The binder covers a surface of the phosphatase NudJ where strands bearing histidines and aromatic rings meet several loops, one of them with a proline set between two aspartates. The binder itself is a helical miniprotein of 66 residues.

Target sequence: MNEETWAPHVTVAAIVERDGRFLLVEEHTSAGLRLNQPAGHLEAGETLHEAVVRETLEETAHAFTPEALVGVYMTHFGKPGESGATYVRFTYCGSVTVEAQNRALDPDIVRTVWMSVEEMRAASERHRTPLVMRCVDDYLAGKRVPLDFIQTHATAPKAGQGAAPRAGQGAAPRMN

Starting binder: EITLFELKYDSKYKKKFAKEVAKETGVDAKEVFIYLNKMIKENEDIDDDDVEEILKAVRKYFKKQQ

Predicted structure:
């Protein structure tokens, strides 16, 4: 009778616009091929900025330079009485340079594509979630938060207390 | 520990599994990922209790192709 500690999924995403087109990935899902920004989970030991740089490299072979935060989006999935999931998505915008290497992309990635807003709207049924277009709309509306709004503090609890910060796991002892 | 919802919705777990199987077998992780999606889609009556058995079956399938 162990009680699992609840925690949300913390994810990052990158908006990259070049010449009126947006960088997207086409990915395999159990529901078929879907379009998304380069995106993925925060991993242990990373800052949010580091996570979005890593995910963009892994999914597109592009080196992403974050310039601003566009928004933070929370999505809850599940019915009452069922195991659900909560996702918190930090969407950045910025620019890329090509890492012209033989870098293998993540196994779920079919290809990268550059799409205009009009093309993205016409393909809305193929978006991974409604947030794909929502994030672009917020970006186009000029929503920008300076990068230093997000702060990473490397303060560790000292030995002898019971709490260590728990990033992305299910346990949350303490030390904030 | 992975719920069926998390397996279906979130590619993180499928990617991690596919990379593990690829390391064990030498098969391309993309091939494992695609096959796992197929197995999930084709098994309409699975639930949380079936997740581990599906993963075991996929791993066994690729190990036999050694």
């Amino acid at each position: 009778m162990n009680e699992e500690t609840w925690a949300p999924h913390v994810t990052v995403a990158a908006i990259v616009e070049r010449d009126g087109r947006f960088l997207l990935v086409e990915e395999h899902t159990s529901a078929g091929l879907r379009l998304n920004q380069p995106a993925g989970h925060l991993e242990a030991g990373e800052t949010l900025h580091e996570a979005v740089v890593r995910e963009t490299l892994e999914e597109t072979a592009h080196a992403f330079t974050p310039e601003a935060l566009v928004g933070v989006y929370m999505t809850h999935f599940g019915k009452p009485g069922e195991s659900g999931a909560t996702y918190v998505r930090f969407t950045y915008c910025g620019s890329v340079t090509v890492e012209a290497q033989n870098r293998a992309l993540d196994p779920d990635i079919v290809r990268t594509v550059w799409m205009s807003v009009e093309e993205m709207r016409a393909a809305s049924e193929r978006h991974r979630t409604p947030l794909v277009m929502r994030c672009v709309d917020d970006y186009l509306a000029g929503k920008r938060v300076p990068l230093d709004f997000i702060q990473t503090h490397a303060t560790a609890p000292k030995a002898g207390q019971g709490a260590a910060p728990r990033a992305g796991q299910g346990a949350a002892p303490r030390m904030n | 520990e992975i719920t069926l919802f998390e397996l279906k919705y979130d590619s993180k777990y499928k990617k991690k599994f596919a990379k593990e199987v690829a390391k064990e077998t030498g098969v391309d992780a993309k091939e494992v990922f695609i096959y796992l999606n197929k197995m999930i889609k084709e098994n309409e009556d699975i639930d949380d209790d079936d997740v581990e058995e599906i993963l075991k079956a996929v791993r066994k399938y690729f190990k036999k192709q050694q």

All structures here are computed, and each effect reflects a prediction model's assessment of the interface rather than a measurement. Each mutant is compared with the parent sequence, the best design up to that point.

## Mutant 1: F5H and N37L

Binder F5, in the first helix, rests on target F77 and A85, while N37, in the third, touches target S30. Grafting both swaps onto the starting sequence improves its predicted grip. H5 keeps only A85, but L37 spreads across target H28, T29 and S30. Broader nonpolar contact may explain the gain, although neither swap is tested alone. This becomes the parent sequence.

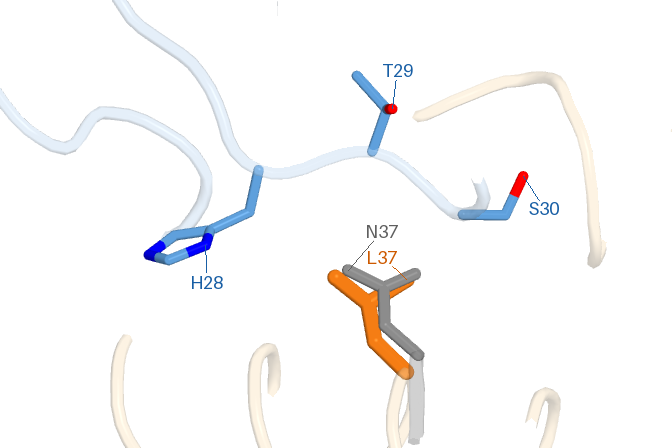
N37L beside target H28, T29 and S30, with the old side chain gray, the new one orange and target residues blue. Each close-up shows one of several predicted models, with close polar atoms joined by dashes; only those that persist from model to model count as bonds in the text.

## Mutant 2: I34V

Binder I34, in the third helix, leans on target H28. I34V likely makes the binder neither tighter nor looser. Valine still reaches H28, so the missing methyl group seems dispensable. Binder H5 gains contact with target Y87, to no evident benefit. The parent sequence stands.

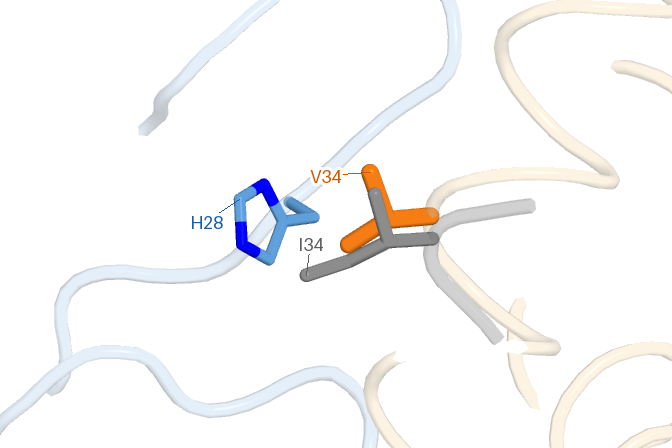
I34V beside target H28.

## Mutant 3: K19N and L37S

Binder K19, in the second helix, forms a salt bridge with target D106 and touches P107; L37 covers target H28 through S30. Predicted binding is far weaker, and the model cannot place the mutant reliably. Losing a charge pair, nonpolar surface or both could be responsible. The swaps are dropped.

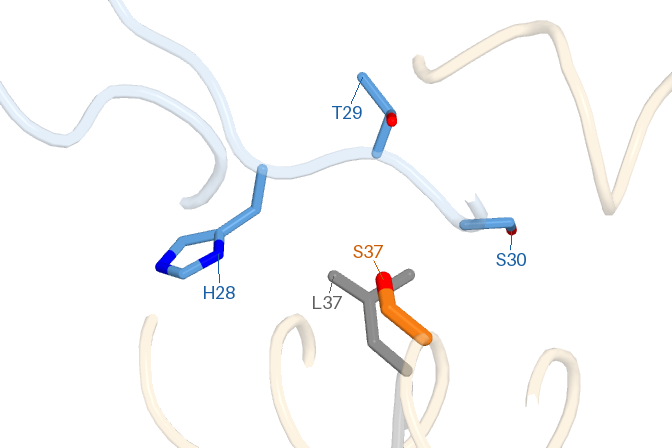
L37S beside target H28, T29 and S30.

## Mutant 4: H5F and K64S

Binder H5 touches target A85, while K64, in the fourth helix, has no lasting target contact. The modelled grip tightens. The restored phenylalanine meets F77 as well as A85, and binder D10 settles against target H41; S64 stays clear. The greasier ring plausibly suits this nonpolar patch, though K64S may contribute. Both swaps are carried forward.

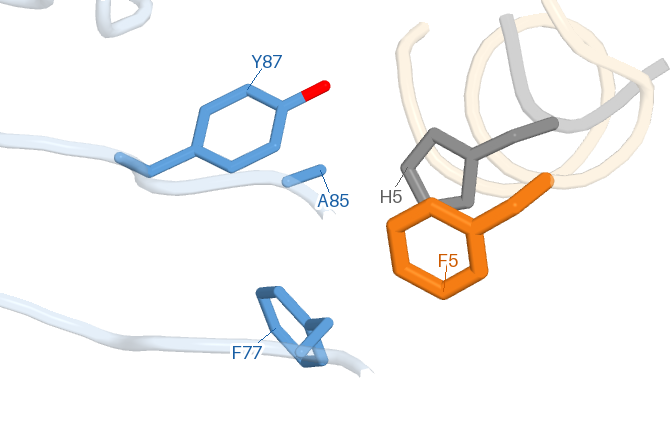
H5F among target F77, A85 and Y87.

## Mutant 5: K15A and L37Q

Binder K15, in the second helix, pairs with target E59 and D106 and lies along D106 through D108. L37 covers target H28 through S30. Grafting these swaps onto the parent sequence loosens its predicted grip. A15 touches P107 and D108 but cannot form salt bridges, and Q37 loses steady contact. The binder shifts, and new polar contacts, including binder K12 with target E27, apparently fail to compensate. Neither swap is kept.

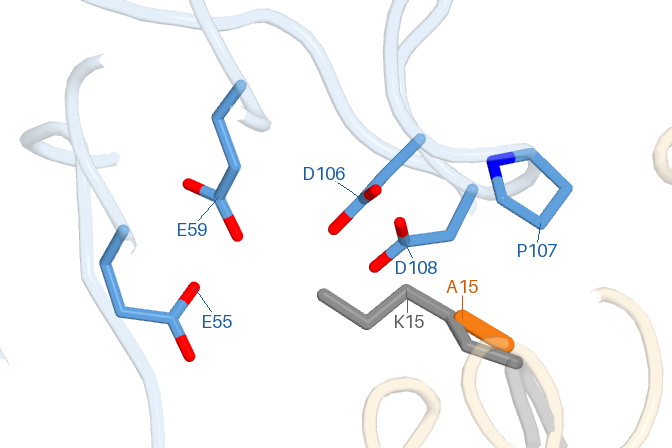
K15A near target E55, E59, D106, P107 and D108.

## Mutant 6: D10M, K12F, A29T and L37M

Binder D10, between the first two helices, hydrogen-bonds to target H41 and Y87, and K12 touches H41 and pairs with E43. Binder A29 meets target P107, and L37 covers target H28 through S30. These swaps likely make a far looser binder, with no dependable placement. Methionine cannot reproduce the aspartate's hydrogen bonds, but that is only one possible cause. All are discarded.

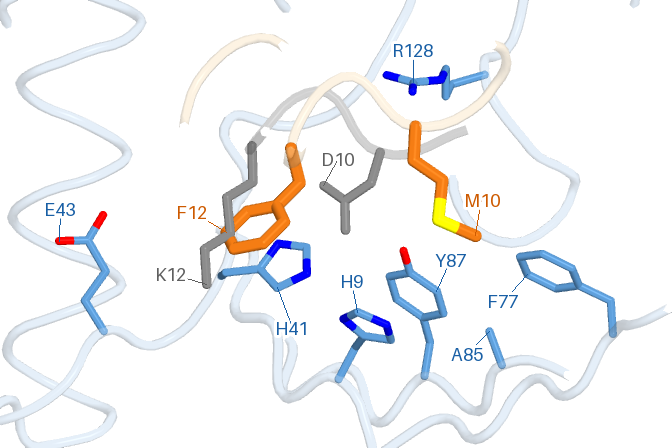
D10M and K12F near target H9, H41, E43 and Y87.

## Mutant 7: D10S, K15R, K30F and L37T

Binder D10 bonds to target H41 and Y87, K15 pairs with target E59 and D106, and L37 covers target H28 through S30. Binder K30 touches target P107 and hydrogen-bonds to the I109 backbone. Binding is expected to be much weaker, and the arrangement of the complex becomes uncertain. With so many anchors altered, no single swap can be blamed. The parent sequence stands.

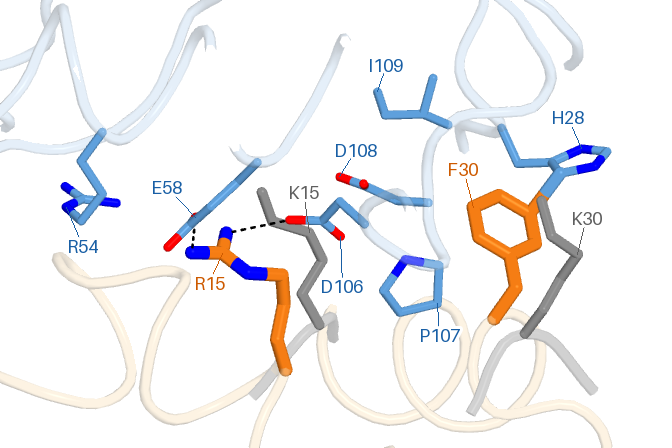
K15R and K30F near target D106, P107, D108 and I109.

## Mutant 8: F5M, Y9V, K15P and A29G

Binder F5 rests on target F77 and A85. Y9 touches target F77, Y87 and T129, and its backbone bonds to R128. Binder K15 and A29 both meet the target's P107 loop. The predicted grip loosens sharply, and no trustworthy complex emerges. Proline and glycine tend to destabilize helices, so damage to the fold may compound the loss of rings and charge. None is retained.

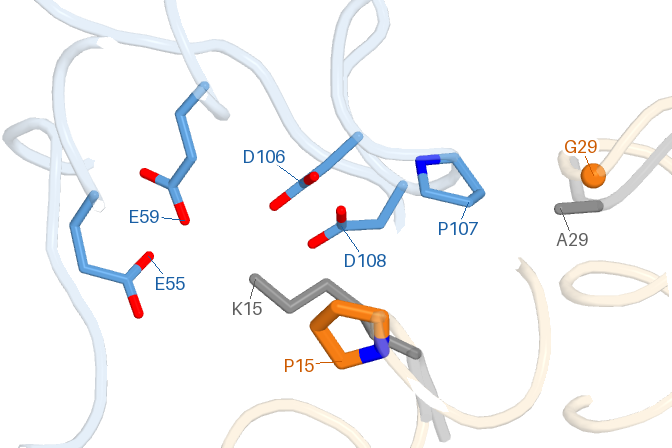
K15P and A29G near target E59, D106, P107 and D108.

## Mutant 9: K15Q and L37N

Binder K15 pairs with target E59 and D106, and L37 covers target H28 through S30. Grafting in the two amides greatly loosens the predicted grip, leaving the binder's position unresolved. The starting design docks with N37, which casts suspicion on the lost charge at 15. Yet the K15A mutant still docks, so charge is probably not the whole explanation. Both are dropped.

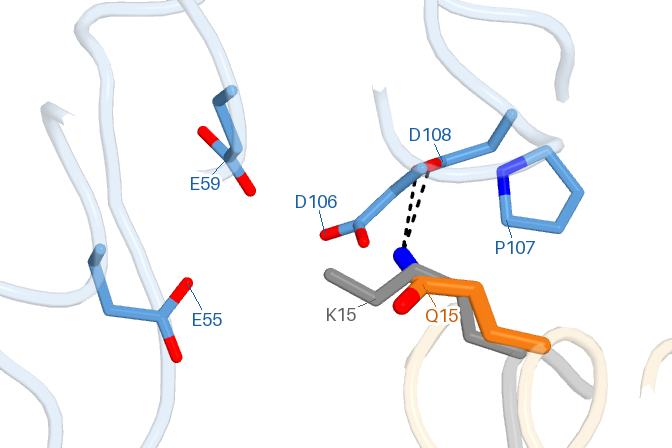
K15Q near target E55, E59, D106, P107 and D108.

## Mutant 10: E6R and S11A

Binder E6 hydrogen-bonds to and rests on target H9, while S11 only grazes target D108 and R128. The pair likely makes a looser binder. R6 keeps a bond to H9 and reaches A85, and A11 remains marginal. Binder F5 loses its contact with A85, and D10 its close fit against target H41, so the long arginine may disturb its neighbors. Neither swap is kept.

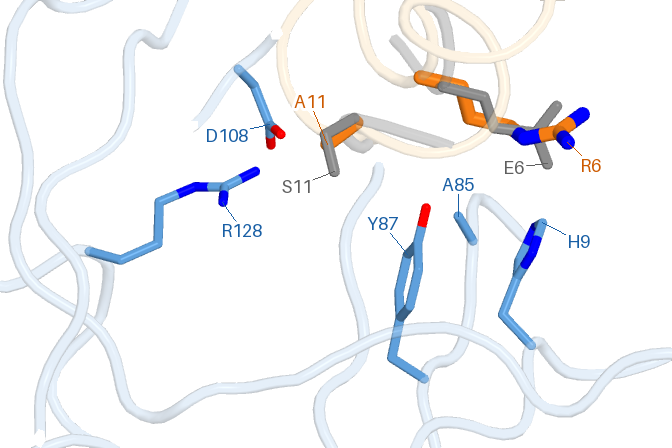
E6R and S11A near target H9, A85, D108 and R128.

## Mutant 11: Y9R and K15R

Binder Y9 touches target F77, Y87 and T129 and bonds through its backbone to R128; K15 pairs with target E59 and D106. Predicted binding is far weaker. R15 nevertheless adds salt bridges to target E55 and D108, while R9 keeps only F77 and the backbone bond. A positive charge near R128 may be costly, but the contacts do not settle the cause. Extra salt bridges are no guarantee, and both swaps are dropped.

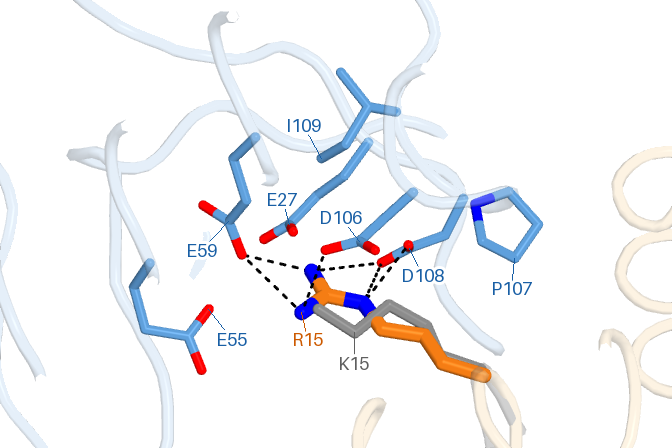
K15R among target E55, E59, D106, P107 and D108.

## Mutant 12: K30R and F33L

In the binder's third helix, K30 meets target P107 and the I109 backbone, and F33 lies against target H28, P107 and D108. The modelled grip loosens. R30 adds a bond to the P107 backbone, but L33 misses H28, and binder K15 slips off P107. The broad ring may fill this space better than leucine, though the arginine could also be responsible. The parent sequence stands.

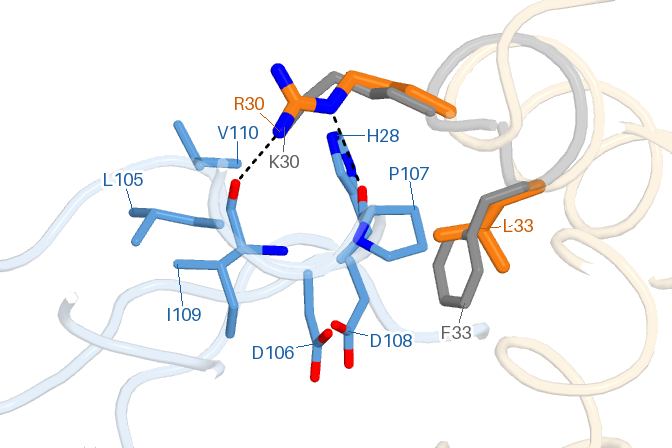
K30R and F33L near target H28, P107, D108 and I109.

## Mutant 13: K8R

Binder K8, in the first helix, hydrogen-bonds through its backbone to target S30. Grafting K8R onto the parent sequence leaves its predicted grip essentially unchanged. The bond persists, as suits a main-chain contact, and binder K12 loses its salt bridge to target E43 without evident cost. The swap is not adopted.

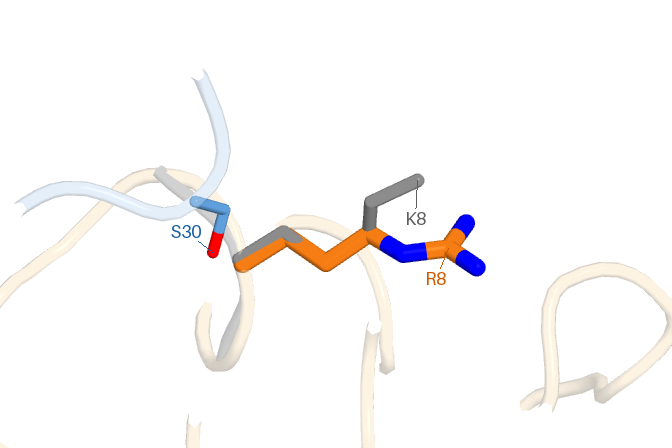
K8R beside target S30.

## Mutant 14: K12Y

Binder K12, in the second helix, touches target H41 and pairs with E43. K12Y likely makes a tighter binder. Tyrosine lies against both residues, and neighboring binder Y13 gains contact with H41 and a hydrogen bond to target H9. This lone swap suggests that a ring beside the histidine is worth more than the salt bridge. It joins the parent sequence.

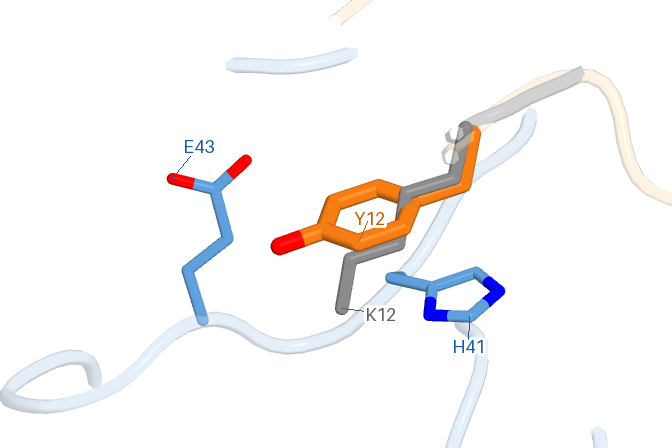
K12Y beside target H41 and E43.

## Mutant 15: S11P and I34L

Binder S11 skims target H28, D108 and R128, and I34 leans on H28. Predicted binding is on par with the parent sequence. P11 remains marginal, perhaps tolerated because proline can fit at the start of a helix, and L34 keeps H28. Binder K8 and K41 gain contact with target S30, while binder F33 leaves H28 and E6 fits less closely against target H9. Neither swap is carried forward here.

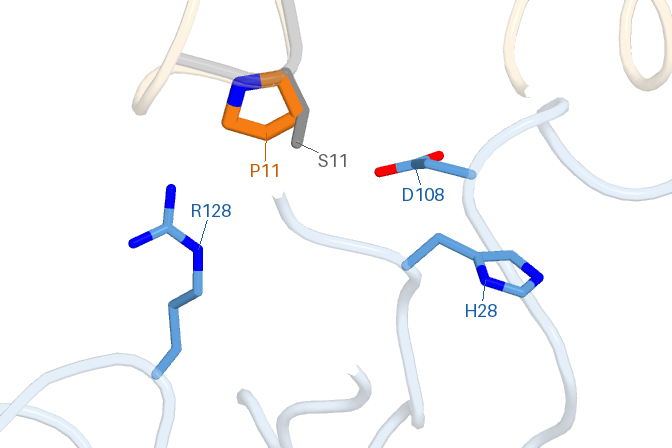
S11P near target H28, D108 and R128.

## Mutant 16: Y9E, A22S, I34L and I40V

In this parent sequence, binder Y9 holds target R128 through its backbone, I34 touches target H28, and A22 and I40 make no lasting target contact. The predicted grip tightens. E9 keeps the backbone bond and adds a hydrogen bond to target S30, while binder K8 trades its own bond to S30 for simple contact. L34 stays on H28, and S22 and V40 remain clear of the target. A negative charge near R128 may help, but no swap is isolated. All four are carried forward.

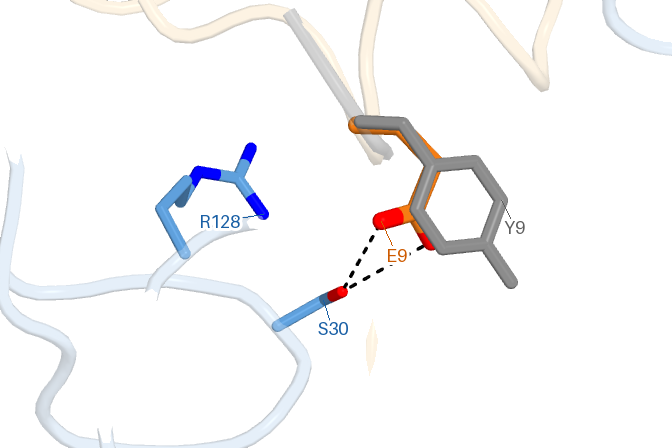
Y9E beside target S30 and R128.

## Mutant 17: K8R and D28E

Binder K8 now rests on target S30, and D28, in a binder loop, has no steady partner on the target. Grafting in these swaps leaves the modelled grip about the same. R8 only brushes S30, E28 stays away, and binder E6 regains close contact with target H9. Both swaps preserve charge at seemingly undemanding positions, and neither is adopted.

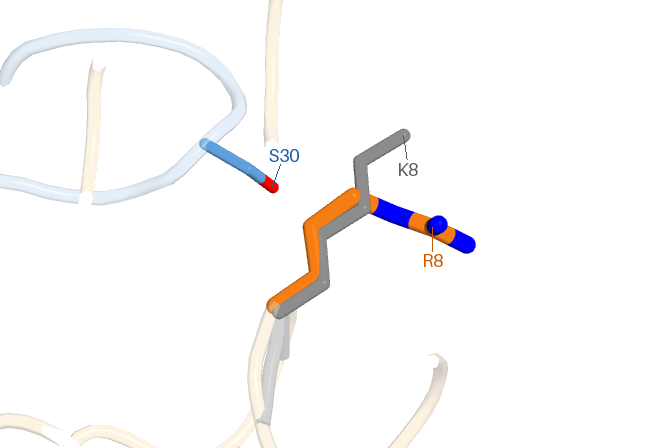
K8R beside target S30.

## Mutant 18: I2Q, D10E, S11Y and Y12R

Binder I2 has no lasting target contact. D10 bonds to target H41 and Y87, S11 here bonds to target D108, and Y12 lies on target H41 and E43. These swaps likely make a much looser binder, which the model cannot position with confidence. Larger side chains at 10 and 11 may crowd the interface just as the favorable ring at 12 is lost. All are discarded.

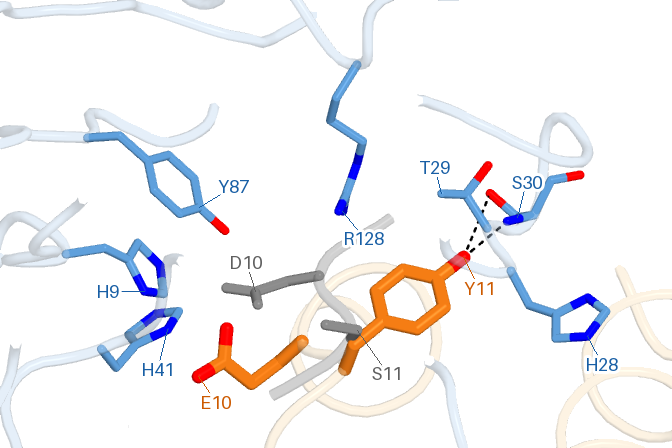
D10E and S11Y near target H9, H28, H41, Y87 and R128.

## What the target wants

The best design is mutant 16, which differs from the start by Y9E, K12Y, A22S, I34L, N37L, I40V and K64S. It is predicted to bind far better than the start, with a confidently modelled interface.

Final binder: EITLFELKEDSYYKKKFAKEVSKETGVDAKEVFLYLLKMVKENEDIDDDDVEEILKAVRKYFKSQQ

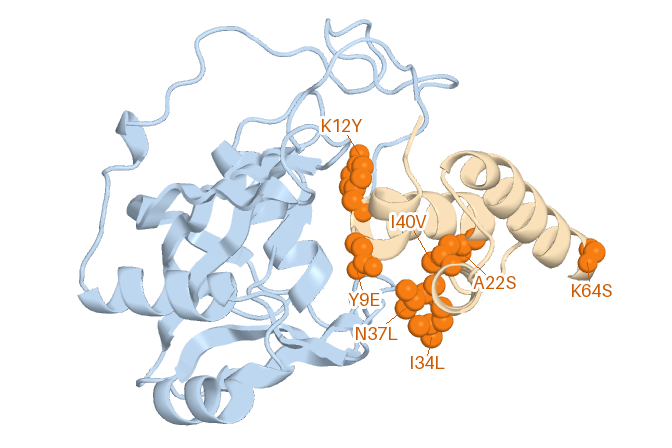
The final complex, with the target pale blue, the binder pale orange and side chains that differ from the start as orange spheres.

The predictions favor aromatic binder residues against the target's strands: F5 on F77 and A85, Y13 on H9 and H41 and, with the most direct evidence, Y12 on H41 and E43. Between them, they favor D10 bonding to target H41 and Y87, and E9 reaching target S30 while its backbone holds R128.

At the target's acidic loop, they favor binder K15 and K19 for salt bridges, with A29, K30 and F33 gathered around target P107. Binder position 37 appears to suit leucine laid across target H28 through S30. Position 34 accepts isoleucine, valine or leucine, and position 8 lysine or arginine.

The predictions discourage replacing binder D10, K15 or L37, putting arginine at 6 or 9, and shrinking F33, although each of these warnings comes from mutants carrying several swaps.